Designing a nanobody against a Nif-specific regulatory protein

The target is a Nif-specific regulatory protein of the sigma 54 family from Desulfotignum, possibly just one domain of it.

Target sequence: MAHQLTSITGIVIPASWDTSGAILGSAIVTFDEDIVTVADTRAGRLLLQHLRKTVTVRGTLTTGTGSKTIEVLDFHLSNPGDAA

Starting nanobody, 119 residues: QVQLVESGGGLVQAGGSLRLSCAASGYTDSIDGMGWYRQAPGKERELVAGILLFVPITYYADSVKGRFTISRDNAKNTVYLQMNSLKPEDTAVYYCAANSFDPGGLSYWGQGTQVTVSS

Co-folded model of the target and the binder:
């Protein structure tokens, strides 16, 4: 399967900063304690508006040695109580 | 308003240890993350270690992983940086920082504490 989309649910956290402490990038911490870095795309940058919130993210997952990155296609907010 | 006060800096031999403390006071209920930055002369300020207050996630610069440990005491609104196996390249002013992730949220900074590691 050459073009698999993956869906990930988790909490939006900071992942990178500038020298003044401003947050430049995000990651998703999943229920399984995986940390998936959000790639720097237009859709991915919108997640910076949702720090601390639970989201479901759909996109292309890339797994490297000791790292995971998702290139976000779209996302929606998920309430932890609603996700059950 | 949040005020941050650092302590624990000083002069130490290479291979030694120091523990930095950062006490937060004021209106701290909105703080979502705390951490330590450092700046050496002629270099850009860099994140050393961070801790989130709403999930059990910590961050470390690659250069300090395995040597430095960030921790928190919620009862005292205090964050600690245990620095072991110190190297001369760890010499810098260390700043405590705190952040709110709310829209329009502020970042707060301490005055900094000098750490000097002699060879």
């Amino acid at each position: 399967m050459a073009h698999q989309l993956t869906s990930i649910t988790g909490i939006v956290i900071p992942a990178s900063w500038d020298t003044s402490g401003a947050i430049l990038g995000s990651a998703i911490v999943t229920f399984d304690e995986d940390i998936v870095t959000v790639a720097d795309t237009r859709a991915g940058r919108l997640l910076l508006q949702h720090l601390r919130k639970t989201v479901t993210v759909r996109g292309t997952l890339t797994t490297g040695t000791g790292s995971k990155t998702i290139e976000v296609l779209d996302f929606h907010l998920s309430n932890p109580g609603d996700a059950a | 308003q949040v005020q941050l006060v650092e302590s624990g800096g000083g002069l130490v031999q290479a291979g030694g240890s120091l523990r930095l403390s950062c006490a937060a006071s004021g209106y701290t209920d909105s703080i979502d993350g705390m951490g330590w930055y450092r700046q050496a002369p002629g270099k850009e300020r860099e994140l050393v270690a961070g801790i989130l207050l709403f999930v059990p996630i910590t961050y470390y610069a690659d250069s300090v992983k395995g040597r430095f440990t960030i921790s928190r005491d919620n009862a005292k609104n205090t964050v600690y940086l245990q620095m072991n196996s110190l190297k001369p390249e760890d010499t810098a002013v260390y700043y405590c920082a705190a952040n709110s992730f709310d829209p329009g949220g502020l970042s707060y900074w301490g005055q900094g504490t000098q750490v000097t590691v002699s060879s």

The site on the target combines hydrophobic strand residues, including Ile11, Ile13, Pro14, Trp17 and Ile35, with loop residues such as Gly21, Ile23 and Leu51, and the positively charged Arg52. Numbering runs sequentially along each chain and follows no antibody scheme.

All structures and outcomes here are computed, and none has been tested experimentally. Each trial mutates the incumbent, the best nanobody so far, and is compared with it.

Q: The first trial pairs Asp32→Ile in CDR1 with Phe54→Asn in CDR2. Asp32 forms a salt bridge with target Arg52, and Phe54 rests against target Ile11, Ile13 and Arg52. What happens?

A: Predicted affinity falls sharply, and no reliable pose emerges. Losing the charge pair, the hydrophobic ring or both could be responsible.

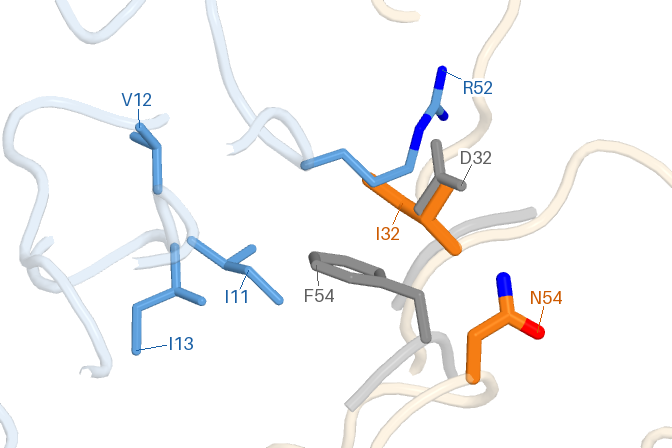
Asp32→Ile and Phe54→Asn are overlaid on the earlier pose near target Ile11, Ile13 and Arg52, with old side chains gray, new ones orange and target residues blue. These views use one predicted model apiece and draw its polar contacts as dashes; the text counts only contacts that most of the models share.

Q: What about Phe54→Leu with Tyr59→Asp? Besides Phe54's contacts, this involves a CDR2 tyrosine that hydrogen-bonds to the backbone of target Pro14 and lies against Pro14 and Trp17.

A: The variant is expected to be a much weaker binder and cannot be placed with confidence. Two aromatic rings leave a largely nonpolar surface, and aspartate is plausibly a poor partner for it.

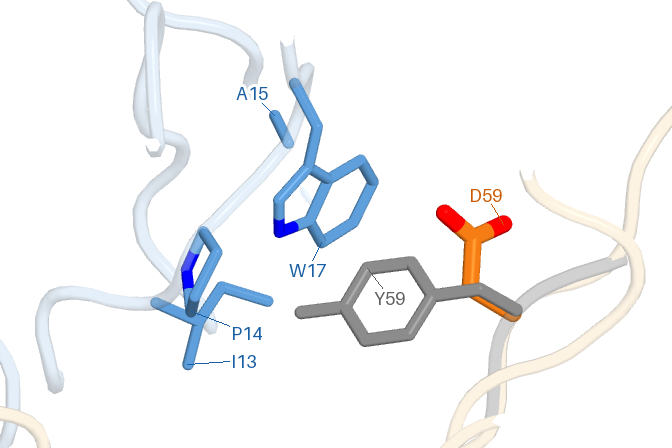
Tyr59→Asp is overlaid on the earlier pose near target Pro14 and Trp17.

Q: How does Asp32→Gln fare alongside Val55→Trp? Asp32 pairs with target Arg52, while Val55 in CDR2 only grazes target Ile11 and Ile13.

A: Predicted affinity is far lower, with an uncertain pose. Glutamine lacks the negative charge and tryptophan may crowd the strand, but their effects cannot be separated.

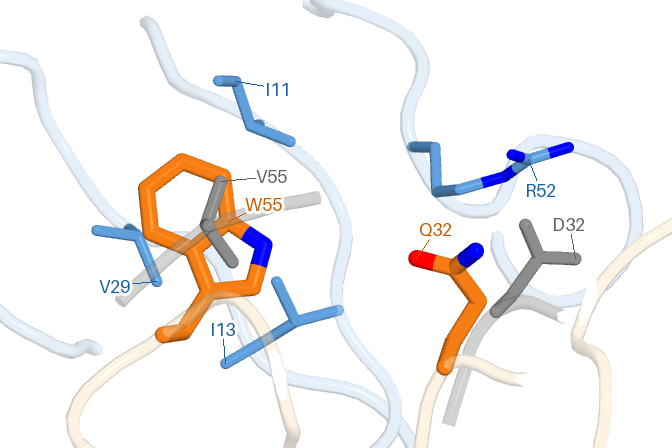
Val55→Trp and Asp32→Gln are shown with target Ile11, Ile13, Val29 and Arg52.

Q: Another trial tries Asp32→Met and Val55→Thr, again at the salt bridge and the light isoleucine contact. What follows?

A: The pair is predicted to be very harmful, and the pose is unresolved. Threonine is about the size of valine, so suspicion leans toward replacing aspartate with a longer, neutral side chain.

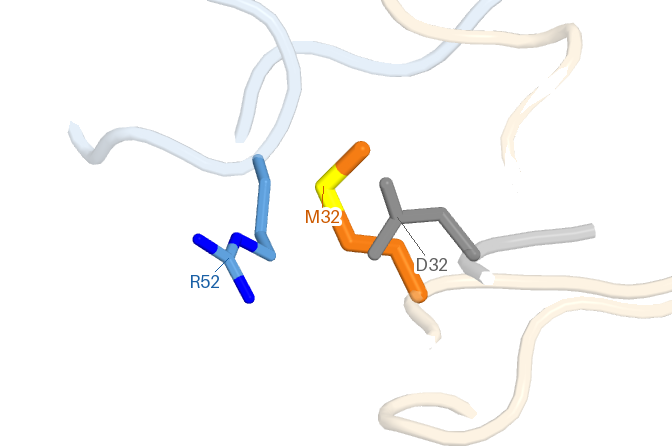
Asp32→Met is shown with target Arg52.

Q: Phe54 touches target Ile11, Ile13 and Arg52, and Asp102 in CDR3 makes a second salt bridge to that arginine. What do Phe54→Gly and Asp102→Asn do?

A: Predicted affinity falls steeply, leaving no dependable pose. The mutations remove a whole side chain and a charge, probably depriving Arg52 of two partners.

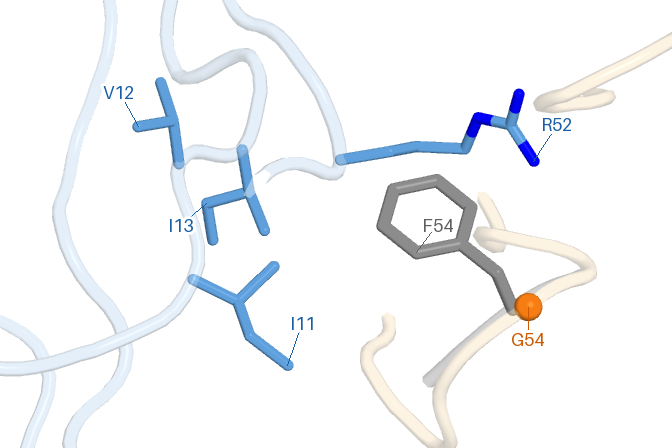
Phe54→Gly is shown with target Ile11, Val12, Ile13 and Arg52.

Q: Ser107 in CDR3 has no consistent contact with the target. What comes of Ser107→Val?

A: Predicted affinity rises, and this variant becomes the incumbent. Valine brushes target Gly21. It may add a little nonpolar contact or steady the loop, though so light a touch explains little.

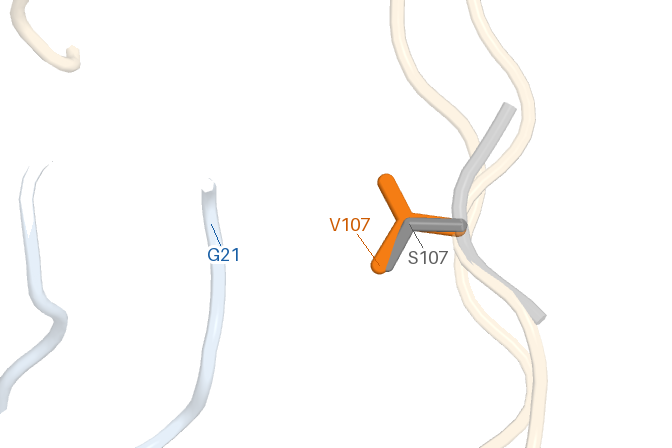
Ser107→Val is shown with target Gly21.

Q: What about Asp32→Gly with Leu52→Ile? Asp32 pairs with target Arg52, and the nanobody's Leu52, in CDR2, sits against target Ile13 and Pro14.

A: Predicted affinity is lower. Gly32 scarcely reaches Arg52, and Ile52 keeps Pro14 but loses Ile13. The nanobody's Pro103 gains contact with target Gln49, but Tyr59 stops packing against Pro14 and Asp102 loses its salt bridge. The interface appears to shift and loosen.

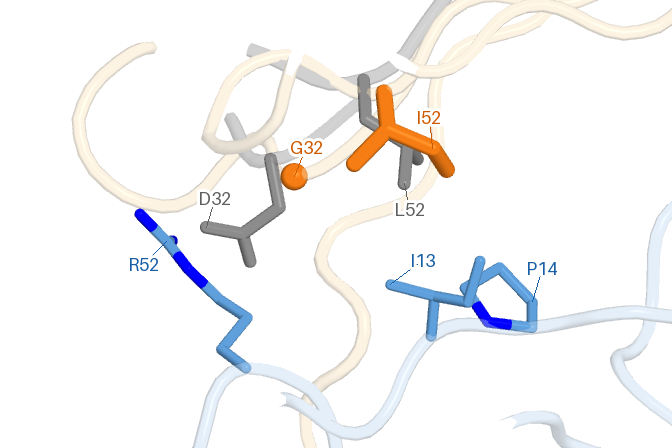
Leu52→Ile and Asp32→Gly are shown with target Ile13, Pro14 and Arg52.

Q: Gly33 in CDR1 makes no steady contact, while Ile57 in CDR2 touches target Ile13 and Ile35. How do Gly33→Phe and Ile57→Val turn out?

A: Together they are predicted to be helpful, and both enter the incumbent. Phe33 settles against target Trp17, and Val57 retains Ile13. Covering the tryptophan with a nonpolar side chain is a plausible benefit, although neither mutation is tested alone.

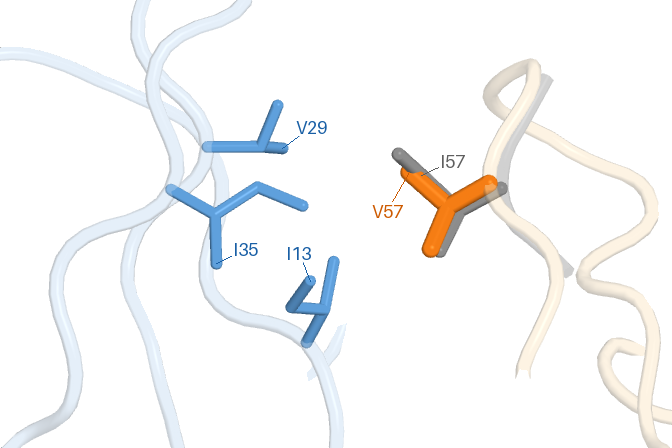
Ile57→Val is shown with target Ile13, Val29 and Ile35.

Q: The nanobody's Leu52 contacts target Ile13 and Pro14, and Phe54 contacts target Ile11, Ile13 and Arg52. What is the effect of Leu52→Met with Phe54→Trp?

A: A much weaker binder is expected. Both new residues lose Ile13, and Tyr59 loses its hydrogen bond and packing with Pro14. This patch seems to need a particular shape as well as hydrophobicity.

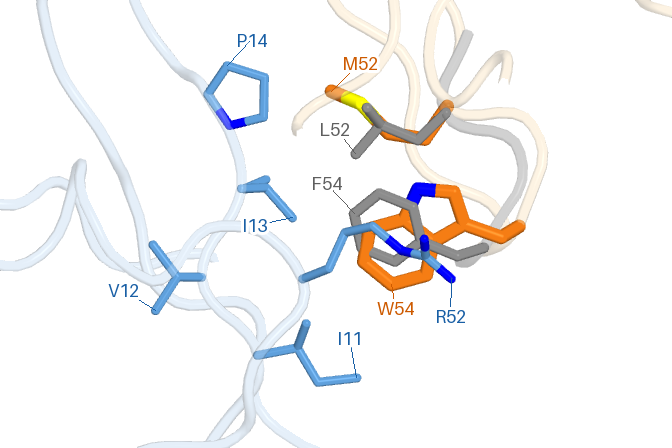
Phe54→Trp and Leu52→Met are shown with target Ile11, Ile13, Pro14 and Arg52.

Q: This trial makes only Asp32→Glu, lengthening the acid that pairs with target Arg52. What happens?

A: Predicted affinity falls a long way. Glu32 still touches Arg52 and forms the salt bridge, so the contacts do not explain the loss. Charge alone is evidently insufficient, and aspartate's shorter reach may matter.

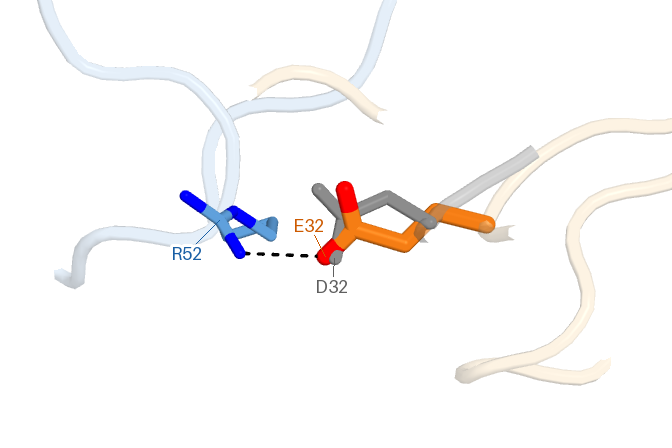
Asp32→Glu is shown with target Arg52.

Q: Asp32→Leu and Phe54→Leu change two neighbors of target Arg52, the second also touching target Ile11 and Ile13. How do they fare?

A: They are predicted to be very harmful, and no convincing pose is found. Leucine offers neither aspartate's charge nor phenylalanine's flat face, and either loss might matter.

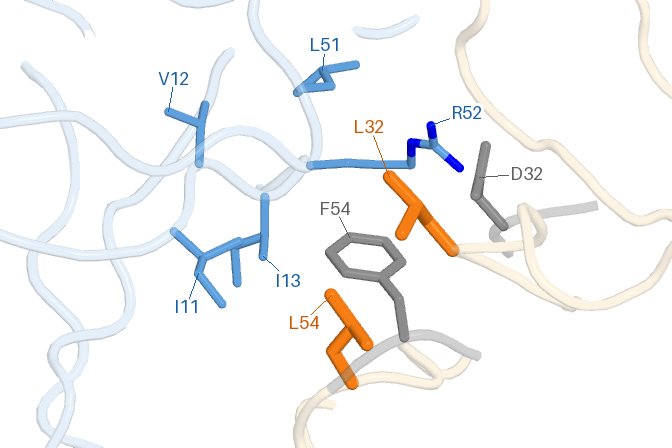
Phe54→Leu and Asp32→Leu are shown with target Ile11, Ile13, Leu51 and Arg52.

Q: What about Phe54→Tyr with Phe101→Glu? Phe54 lies on target Ile11, Ile13 and Arg52, and Phe101 in CDR3 lies on target Pro14, Ile23 and Leu51.

A: Predicted affinity is lower, although both replacements keep the same partners. Placing glutamate's charge among nonpolar residues is a likely cost, and tyrosine's hydroxyl may also contribute.

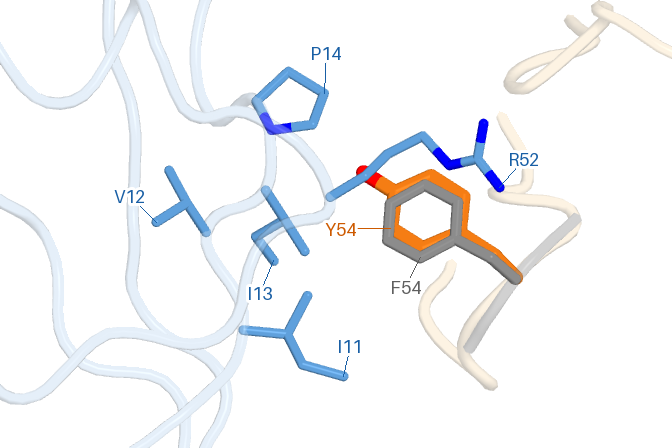
Phe54→Tyr is shown with target Ile11, Ile13, Pro14 and Arg52.

Q: Phe33 rests on target Trp17, while Ser100 in CDR3 has no lasting contact. What do Phe33→Met and Ser100→Asp bring?

A: The pair is predicted to be harmless, with about the same affinity, and the incumbent stays. Met33 still covers Trp17, Asp100 makes no steady contact, and the nanobody's Asn99 gains a hydrogen bond to the backbone of target Gly21. Position 33 may need nonpolar bulk more than a ring.

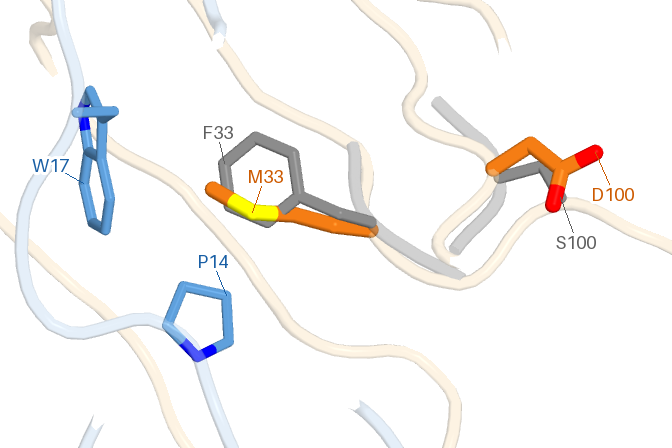
Phe33→Met and Ser100→Asp are shown with target Pro14 and Trp17.

Q: In CDR3, Asn99 just touches target Ile23, and Leu106 makes no regular contact. What follows from Asn99→Gln with Leu106→Thr?

A: This is expected to be a stronger binder, and it becomes the incumbent. Gln99 hydrogen-bonds to target Trp17 and the Gly21 backbone, and packs against Ile23. Its extra length probably brings the amide within reach of both partners. Thr106 stays clear of the target, but an indirect contribution is possible.

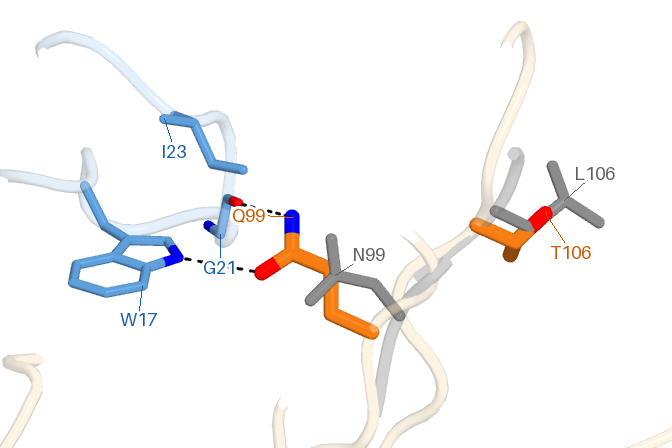
Asn99→Gln and Leu106→Thr are shown with target Trp17, Gly21 and Ile23.

Q: What does Asp32→Phe do by itself, putting a ring where the acid meets target Arg52?

A: Predicted affinity is far lower. Phe32 touches Arg52 without a salt bridge and takes over target Pro14, Ile23 and Leu51. The nanobody's Phe101 loses those three and moves against Arg52, suggesting that the rings compete for one patch.

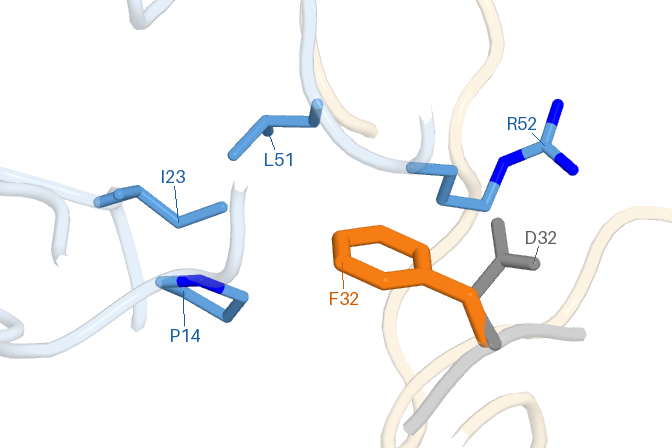
Asp32→Phe is shown with target Pro14, Ile23, Leu51 and Arg52.

Q: Phe101 occupies the patch formed by target Pro14, Ile23 and Leu51. How does Phe101→His fare?

A: Predicted affinity falls sharply. His101 leaves the patch to touch and hydrogen-bond with target Arg52, and Asp102 loses its salt bridge. The new bond apparently cannot repay those losses.

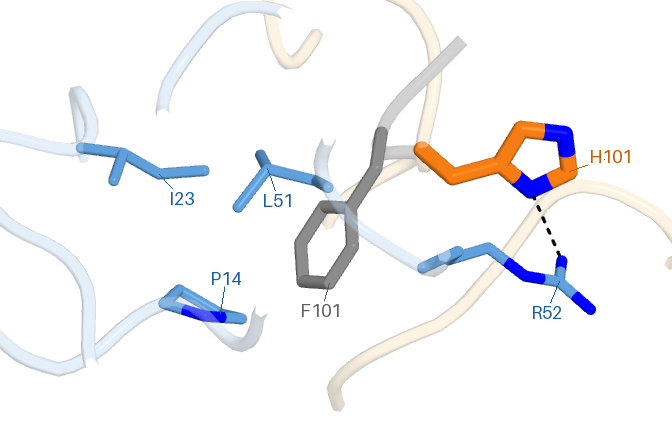
Phe101→His is shown with target Pro14, Ile23, Leu51 and Arg52.

The best design overall carries Gly33→Phe, Ile57→Val, Asn99→Gln, Leu106→Thr and Ser107→Val. Its predicted affinity is far higher than the starting nanobody's, and its interface is modelled with confidence.

Final sequence: QVQLVESGGGLVQAGGSLRLSCAASGYTDSIDFMGWYRQAPGKERELVAGILLFVPVTYYADSVKGRFTISRDNAKNTVYLQMNSLKPEDTAVYYCAAQSFDPGGTVYWGQGTQVTVSS

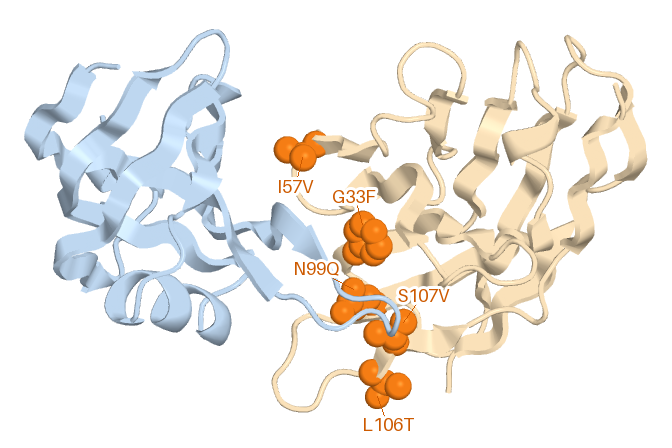
The final complex shows the target in pale blue, the nanobody in pale orange and side chains that differ from the start as orange spheres.

For this target, the predictions favor aspartates at nanobody positions 32 and 102 to pair with target Arg52. They favor Leu52, Phe54 and Tyr59 along the target's Ile11 to Pro14 stretch, and Phe101 on its Pro14, Ile23 and Leu51 patch, though several of these are only tested in pairs. Around that core, they favor a large nonpolar residue at 33 over target Trp17, glutamine at 99 to hydrogen-bond with Trp17 and Gly21, and valine at 107. They disfavor every replacement tried for Asp32, even glutamate, as well as reshaping the CDR2 core or putting polar side chains at 101.